The surface this binder covers is a shallow, mostly basic face: the edge of a β-sheet and the loops beside it, with arginines and lysines spread around a few greasy and aromatic patches. The target is a YdhG-like domain-containing protein from Aerococcaceae. The binder is a 67-residue minibinder that lays two of its helices and a connecting loop across that face. Both the structures and the outcomes described here were computed; nothing was measured in a laboratory.

Target sequence: MSQKFKPTGQAVEAYIESLASKKKQEESRVLVKLFEEVSSYPAKIWYPGIIGFGQYNYQTPAGREGVSTLVAFAPRQARFALYLAEDFPERAELLAQLGKHKQGKMCIYVNKLADIRLDILKQMIQASLEYTVQKNNLSL

Starting binder sequence: ESKKERLQKLAERIMKYDDKVGDTDDPTTVRLIAEASALFLEITGKKVTDLYGDDAIFLIQELNDYD

Predicted complex (target, then binder):
């Protein structure tokens, strides 16, 4: 079975324009700018409809190679899903300051940007990115 | 179809359905997550919880890394 989590080549602006809500489109553009500024990588669409920033290769314990993005978010109809590292040291402290959110197995969910402090999110993106770079010994 | 293919399709259903409904307490969402967790346990021997919406992508990534 082929791996499906990878860049799709879809145009980011076209994807954002496909979102049903103008508010979701506007908020997605704010997040793209924020993630691009912090990460220094351009936004790219990853399957399934994830806006990712940066790319790196990794090896599984079995020696297989995979590819992932450094940080990402997905604009969904009900909320934004934030793809940040699960275990960076500052995570719990920053989440306590972030504002209204829900934590899942790997994602942090935010209903709307007005519910959170973007300055805290910026710190979370930076900390997550630095952690992933260090943990995987990346030369980015 | 294999168990891995079934789980991948189920993960996609969870993501698609959650995007439409957006309620983690919805009976269908709860049932789909339970089915996915059971199948993941069958395949990997690992228990997983909190598979809300986009968390289901964890199943796809973990299966791609699983030997």

In the starting design, binder helix 1 ran past target Y47, P48, R76 and R79. The loop before helix 3 lay along K102 to K105, and helix 3 began beside R76, Y83 and Y109 and ended near Y58 and R64. Binder acids met target bases at several points: D18 with R79, D54 with R76, and D67 with R64. This design was the first reference.

The first design carried D19E/D67A, and its predicted binding was greatly reduced. In the reference, D19 on helix 1 touched R76 and Q77 and hydrogen-bonded to the backbone of Q77, while D67 at the chain's end formed a salt bridge with R64. The model could not place the new design reliably. Alanine has no charge to offer R64, which may have contributed, but the two mutations were not separated.

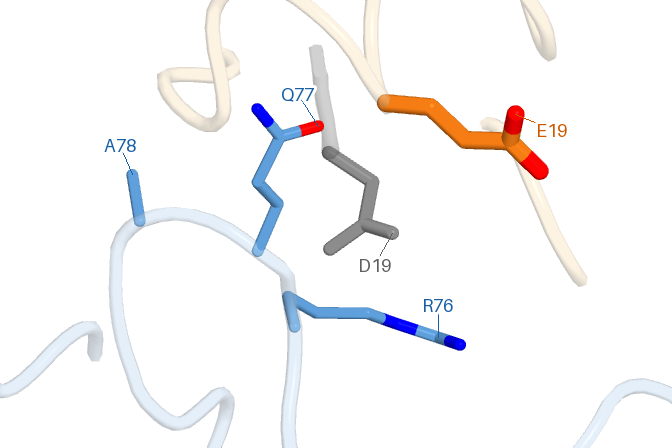
Close-up of D19E near target residues R76, Q77 and A78, with the old side chain in gray, the new one in orange and the target in blue. Each close-up shows one of several predicted models, with close polar atoms joined by dashes; the description keeps to bonds found in a majority of the models.

Next came Y52K/D67E, which left predicted binding essentially unchanged. Y52, in the loop before helix 3, had packed against K102 and G104; K52 kept only G104, along with the backbone hydrogen bond to Y109. E67 exchanged the salt bridge with R64 for a backbone hydrogen bond. Putting a lysine near K102 adds like charge, yet the prediction showed no clear cost. The reference stayed as it was.

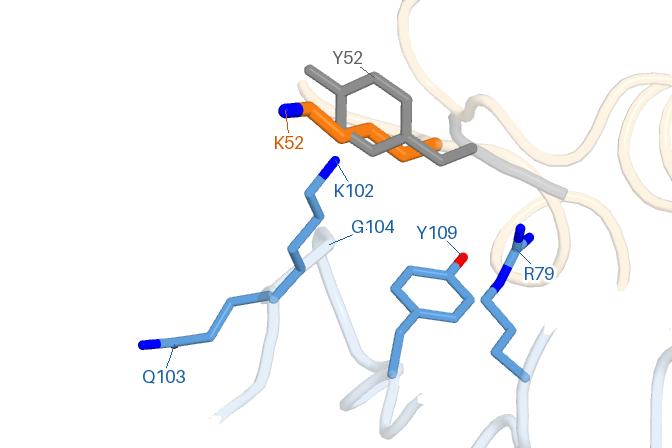
Close-up of Y52K near target residues R79, K102, Q103, G104 and Y109.

With Y52R/D54Y/D55Y, computed binding went down sharply. D54 had paired with R76 and hydrogen-bonded to Y83, while the side chain of D55 had hydrogen-bonded to the backbone of K105, M106 and C107. The model gave no dependable placement for the triple mutant. Two bulky, uncharged tyrosines probably could not replace two small acids here, though R52 may have played a part.

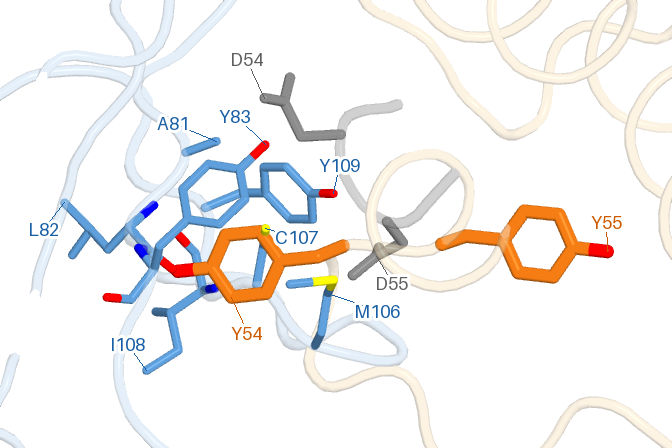
Close-up of D54Y and D55Y, laid onto the earlier design's pose, near target residues A81, L82, Y83, M106, C107, I108 and Y109.

F58M/D67Q was predicted to strengthen binding, and both mutations were carried forward into a new reference. On helix 3, F58 had packed on K105 and M106; M58 instead reached F5, Y83 and M106. Q67 lost the salt bridge with R64 but made a backbone hydrogen bond to it. Methionine's flexible, nonpolar chain may suit this greasy patch, though the gain belongs to the pair.

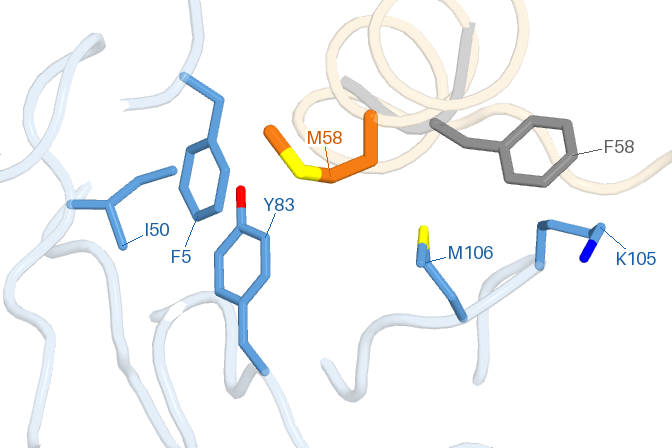
Close-up of F58M near target residues F5, I50, Y83, K105 and M106.

Against that reference, M15I/Y66M weakened predicted binding. M15, on helix 1, had packed on R76, whereas I15 packed on P48. Y66, near the end of helix 3, had no steady target contact, and M66 only grazed A62. The whole binder shifted, and D19 lost its contacts with Q77 and A78. That loss of polar contact may explain the drop better than either new side chain does.

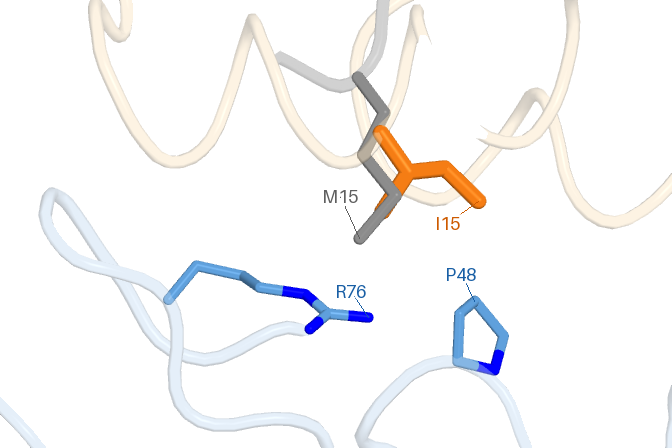
Close-up of M15I near target residues P48 and R76.

The design with Q61M/E62Q/Y66M also came out with weaker predicted binding. Q61 and its replacement M61 both packed on F5 from helix 3. E62 had no steady contact, Q62 brushed M106, and position 66 stayed unengaged. These contacts do not explain the decline, and no single mutation can be blamed.

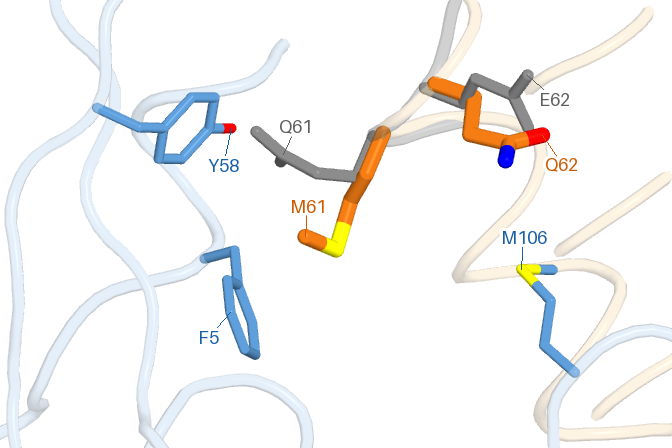
Close-up of Q61M and E62Q near target residues F5, Y58 and M106.

T29L/Y52T/D55E brought a large fall in predicted binding. Position 29, on helix 2, touched nothing on the target before or after. Y52 had packed on K102, Q103, G104 and Y109; T52 kept the last two and hydrogen-bonded to Y109. E55 still hydrogen-bonded to the backbone of K105, M106 and C107 but lost its contacts with Y109. The smaller threonine, without an aromatic ring, probably covered less of the loop.

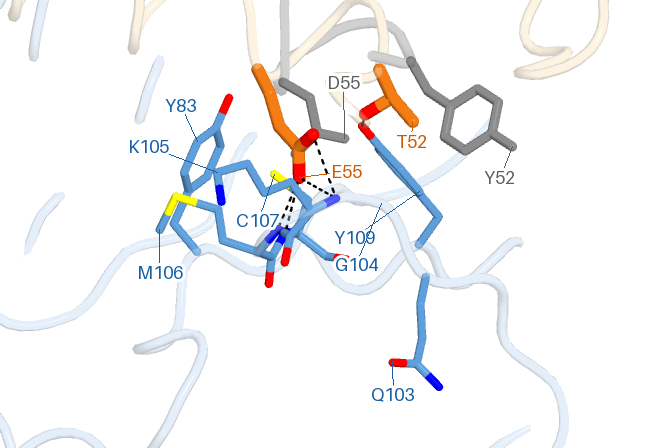
Close-up of D55E and Y52T near target residues Y83, Q103, G104, K105, M106, C107 and Y109.

D54A/M58L/Q61D was predicted to weaken binding severely. The reference had D54 paired with R76, M58 packed among F5, Y83 and M106, and Q61 against F5. With all three changed, the binder's placement became uncertain. Alanine cannot form the salt bridge with R76, a likely part of the problem, although the trial does not isolate it.

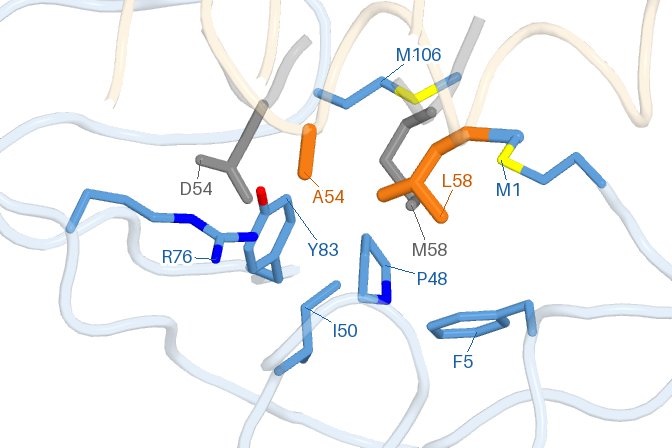
Close-up of D54A and M58L near target residues M1, F5, P48, I50, R76, Y83 and M106.

For D19P/M58D, computed binding again fell steeply. D19 had touched R76 and Q77 and hydrogen-bonded to the backbone of Q77 and A78, and M58 sat in its patch of F5, Y83 and M106. No trustworthy pose emerged for the double mutant. A charged aspartate is poorly matched to those mostly nonpolar neighbors, but P19 could have done equal harm.

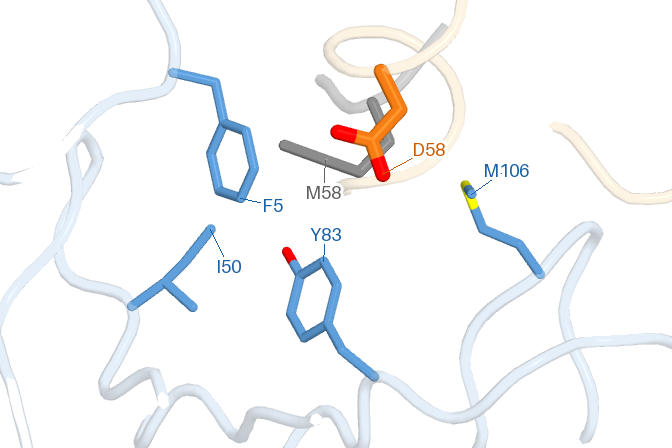
Close-up of M58D, laid onto the earlier design's pose, near target residues F5, I50, Y83 and M106.

The pair D55E/Q61M caused a large drop in predicted binding. E55 preserved the hydrogen bonds of D55 to the backbone of K105, M106 and C107, as well as those to Y109, and M61 still packed on F5. The pose moved, however, and D50 lost its contact with G104 and its backbone pairing with K105. Glutamate's extra length may have disturbed the fit, but the mutations were tested together.

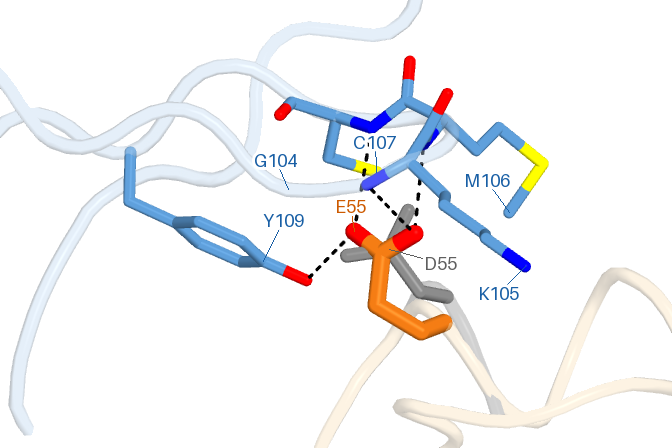
Close-up of D55E near target residues G104, K105, M106, C107 and Y109.

In D50L/D54E, predicted binding was much weaker. D50, in the loop before helix 3, had packed on G104 and shared a backbone hydrogen bond with K105; L50 made only slight contact with K105. E54 kept the salt bridge with R76 and the hydrogen bond to Y83 but lost the backbone hydrogen bond to Y109. Swapping an acid for a greasy leucine beside a lysine may have hurt, and the longer E54 may have too.

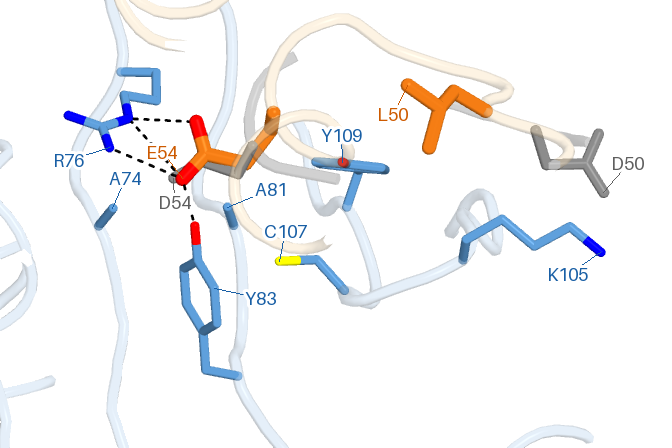
Close-up of D54E and D50L near target residues A74, R76, A81, Y83, K105, C107 and Y109.

D55E/Y66M reduced predicted binding, though less drastically. E55 held its hydrogen bonds to the backbone of K105, M106 and C107 and one to Y109, but the backbone hydrogen bond to Y109 disappeared. M66 just touched A62. The lost bond is a possible cause, not a proven one.

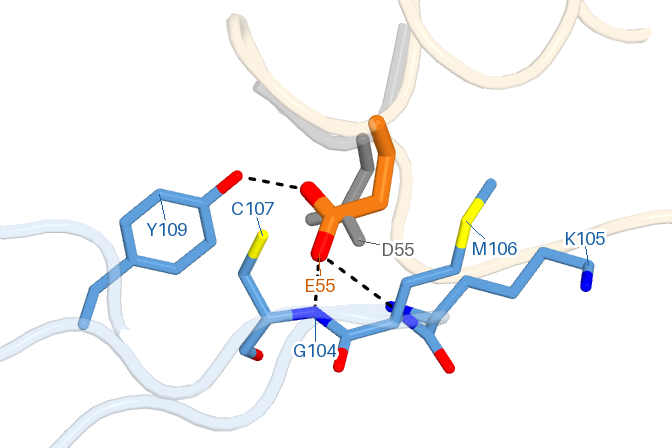
Close-up of D55E near target residues G104, K105, M106, C107 and Y109.

With D65N/Q67D, predicted binding was weaker. D65, late in helix 3, had hydrogen-bonded to Y58 and packed on Y58 and T60; N65 kept only T60. D67 regained the salt bridge with R64 but gave up the backbone hydrogen bond that Q67 had made. The restored charge pair evidently did not offset whatever else was lost, perhaps including the contact with Y58.

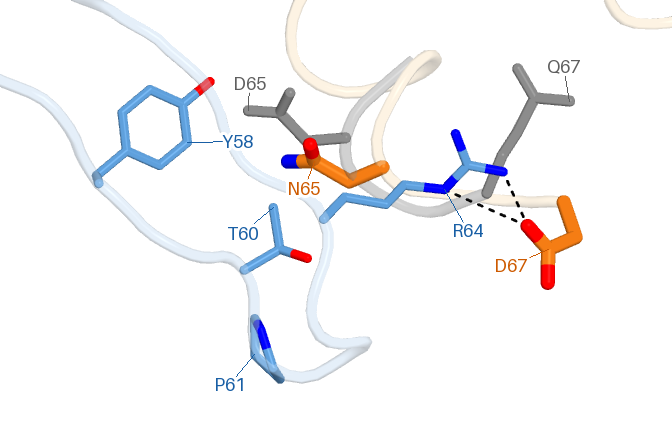
Close-up of D65N and Q67D near target residues Y58, T60, P61 and R64.

D19N/Q61V/N64W improved predicted binding, and all three mutations entered the new reference. N19 still packed on R76, hydrogen-bonded to R79 and shared a backbone hydrogen bond with A78. V61 stayed against F5. W64 kept the backbone hydrogen bond of N64 to R64 and added packing on M1 and Q3. The broad aromatic side chain plausibly helped by covering more surface, but the three were not tested apart.

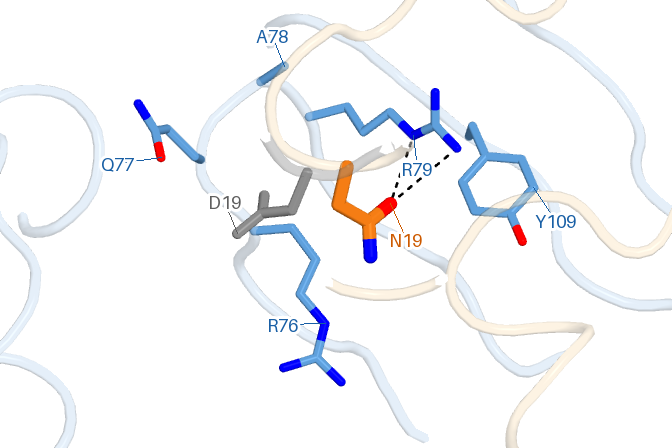
Close-up of D19N near target residues R76, Q77, A78, R79 and Y109.

N19D/D55E then sent computed binding down by a wide margin. D19 merely skimmed R76, without the hydrogen bonds N19 had made to A78 and R79. E55 kept its hydrogen bonds to the backbone of K105 and C107 but not M106. The lost hydrogen bonds at both positions may have added up, with the share of each unknown.

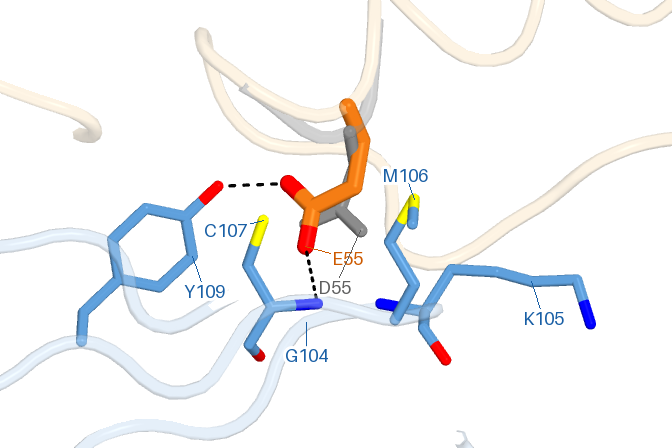
Close-up of D55E near target residues G104, K105, M106, C107 and Y109.

T24L/E62Q was also predicted to weaken binding strongly. T24, in the loop after helix 1, had packed on K102 alone; L24 touched R79, K102 and Y109. Q62 lost a faint contact with K105. Meanwhile N19 let go of R76, A78 and R79 and hydrogen-bonded to the backbone of Q77 instead. More contact at position 24 did not mean a better prediction, perhaps because the greasier side chain came at the expense of polar contacts nearby.

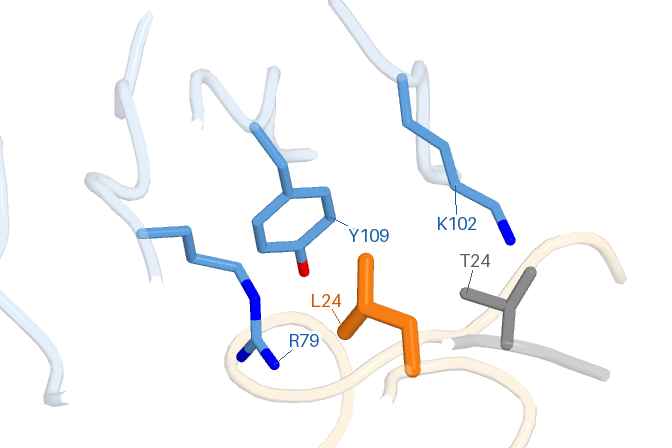
Close-up of T24L near target residues R79, K102 and Y109.

D54T/Y66K greatly reduced predicted binding. D54 had kept its salt bridge with R76 and its hydrogen bond to Y83, while Y66 now packed on P61. The model lost confidence in where the mutant sat. Uncharged threonine cannot pair with R76, and K66 gave up an aromatic ring, so either could have contributed.

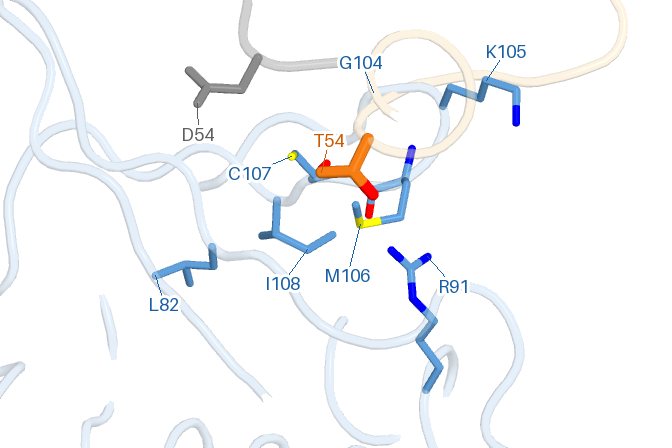
Close-up of D54T, laid onto the earlier design's pose, near target residues L82, R91, G104, K105, M106, C107 and I108.

The best design overall was therefore the reference set by D19N/Q61V/N64W, which also carried F58M/D67Q. Its predicted binding was far stronger than the starting design's.

Final binder sequence: ESKKERLQKLAERIMKYDNKVGDTDDPTTVRLIAEASALFLEITGKKVTDLYGDDAIMLIVELWDYQ

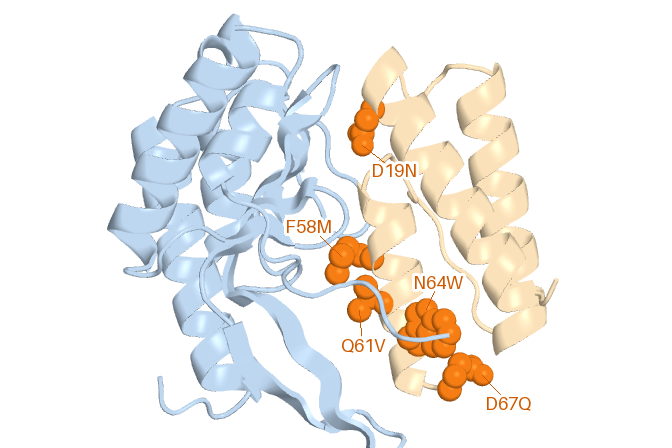
The whole final complex, with the target in pale blue, the binder in pale orange and the side chains that differ from the start shown as orange spheres.

What the predictions favor for this target is a compact acidic anchor flanked by nonpolar packing. At position 54, aspartate faces R76 and Y83; tyrosine, alanine, glutamate and threonine all came with large predicted losses, always alongside other mutations. At 55, aspartate serves the backbone of K105 to C107. Glutamate there fell short in every combination tried, even when it kept most of the hydrogen bonds, so length seems to matter as well as charge.

Position 58 favors a flexible nonpolar side chain such as methionine against F5, Y83 and M106, and the designs with leucine or aspartate there did poorly. Position 61 can pack on F5, with valine in the best design, and 64 appears to welcome a large aromatic over M1 and Q3. Position 19 calls for a small polar residue near R76 and R79; asparagine was part of a gain, while glutamate and proline were not. Aspartate at 65 looks worth keeping for Y58, and 67 tolerates glutamine, so a salt bridge with R64 seems dispensable.

The designs to be wary of are those that strip acids from 50 or 54, lengthen the acid at 55, or add grease at 24 merely to gain contact. Because nearly every lesson comes from mutations made together, single-mutation tests would be the natural way to firm them up.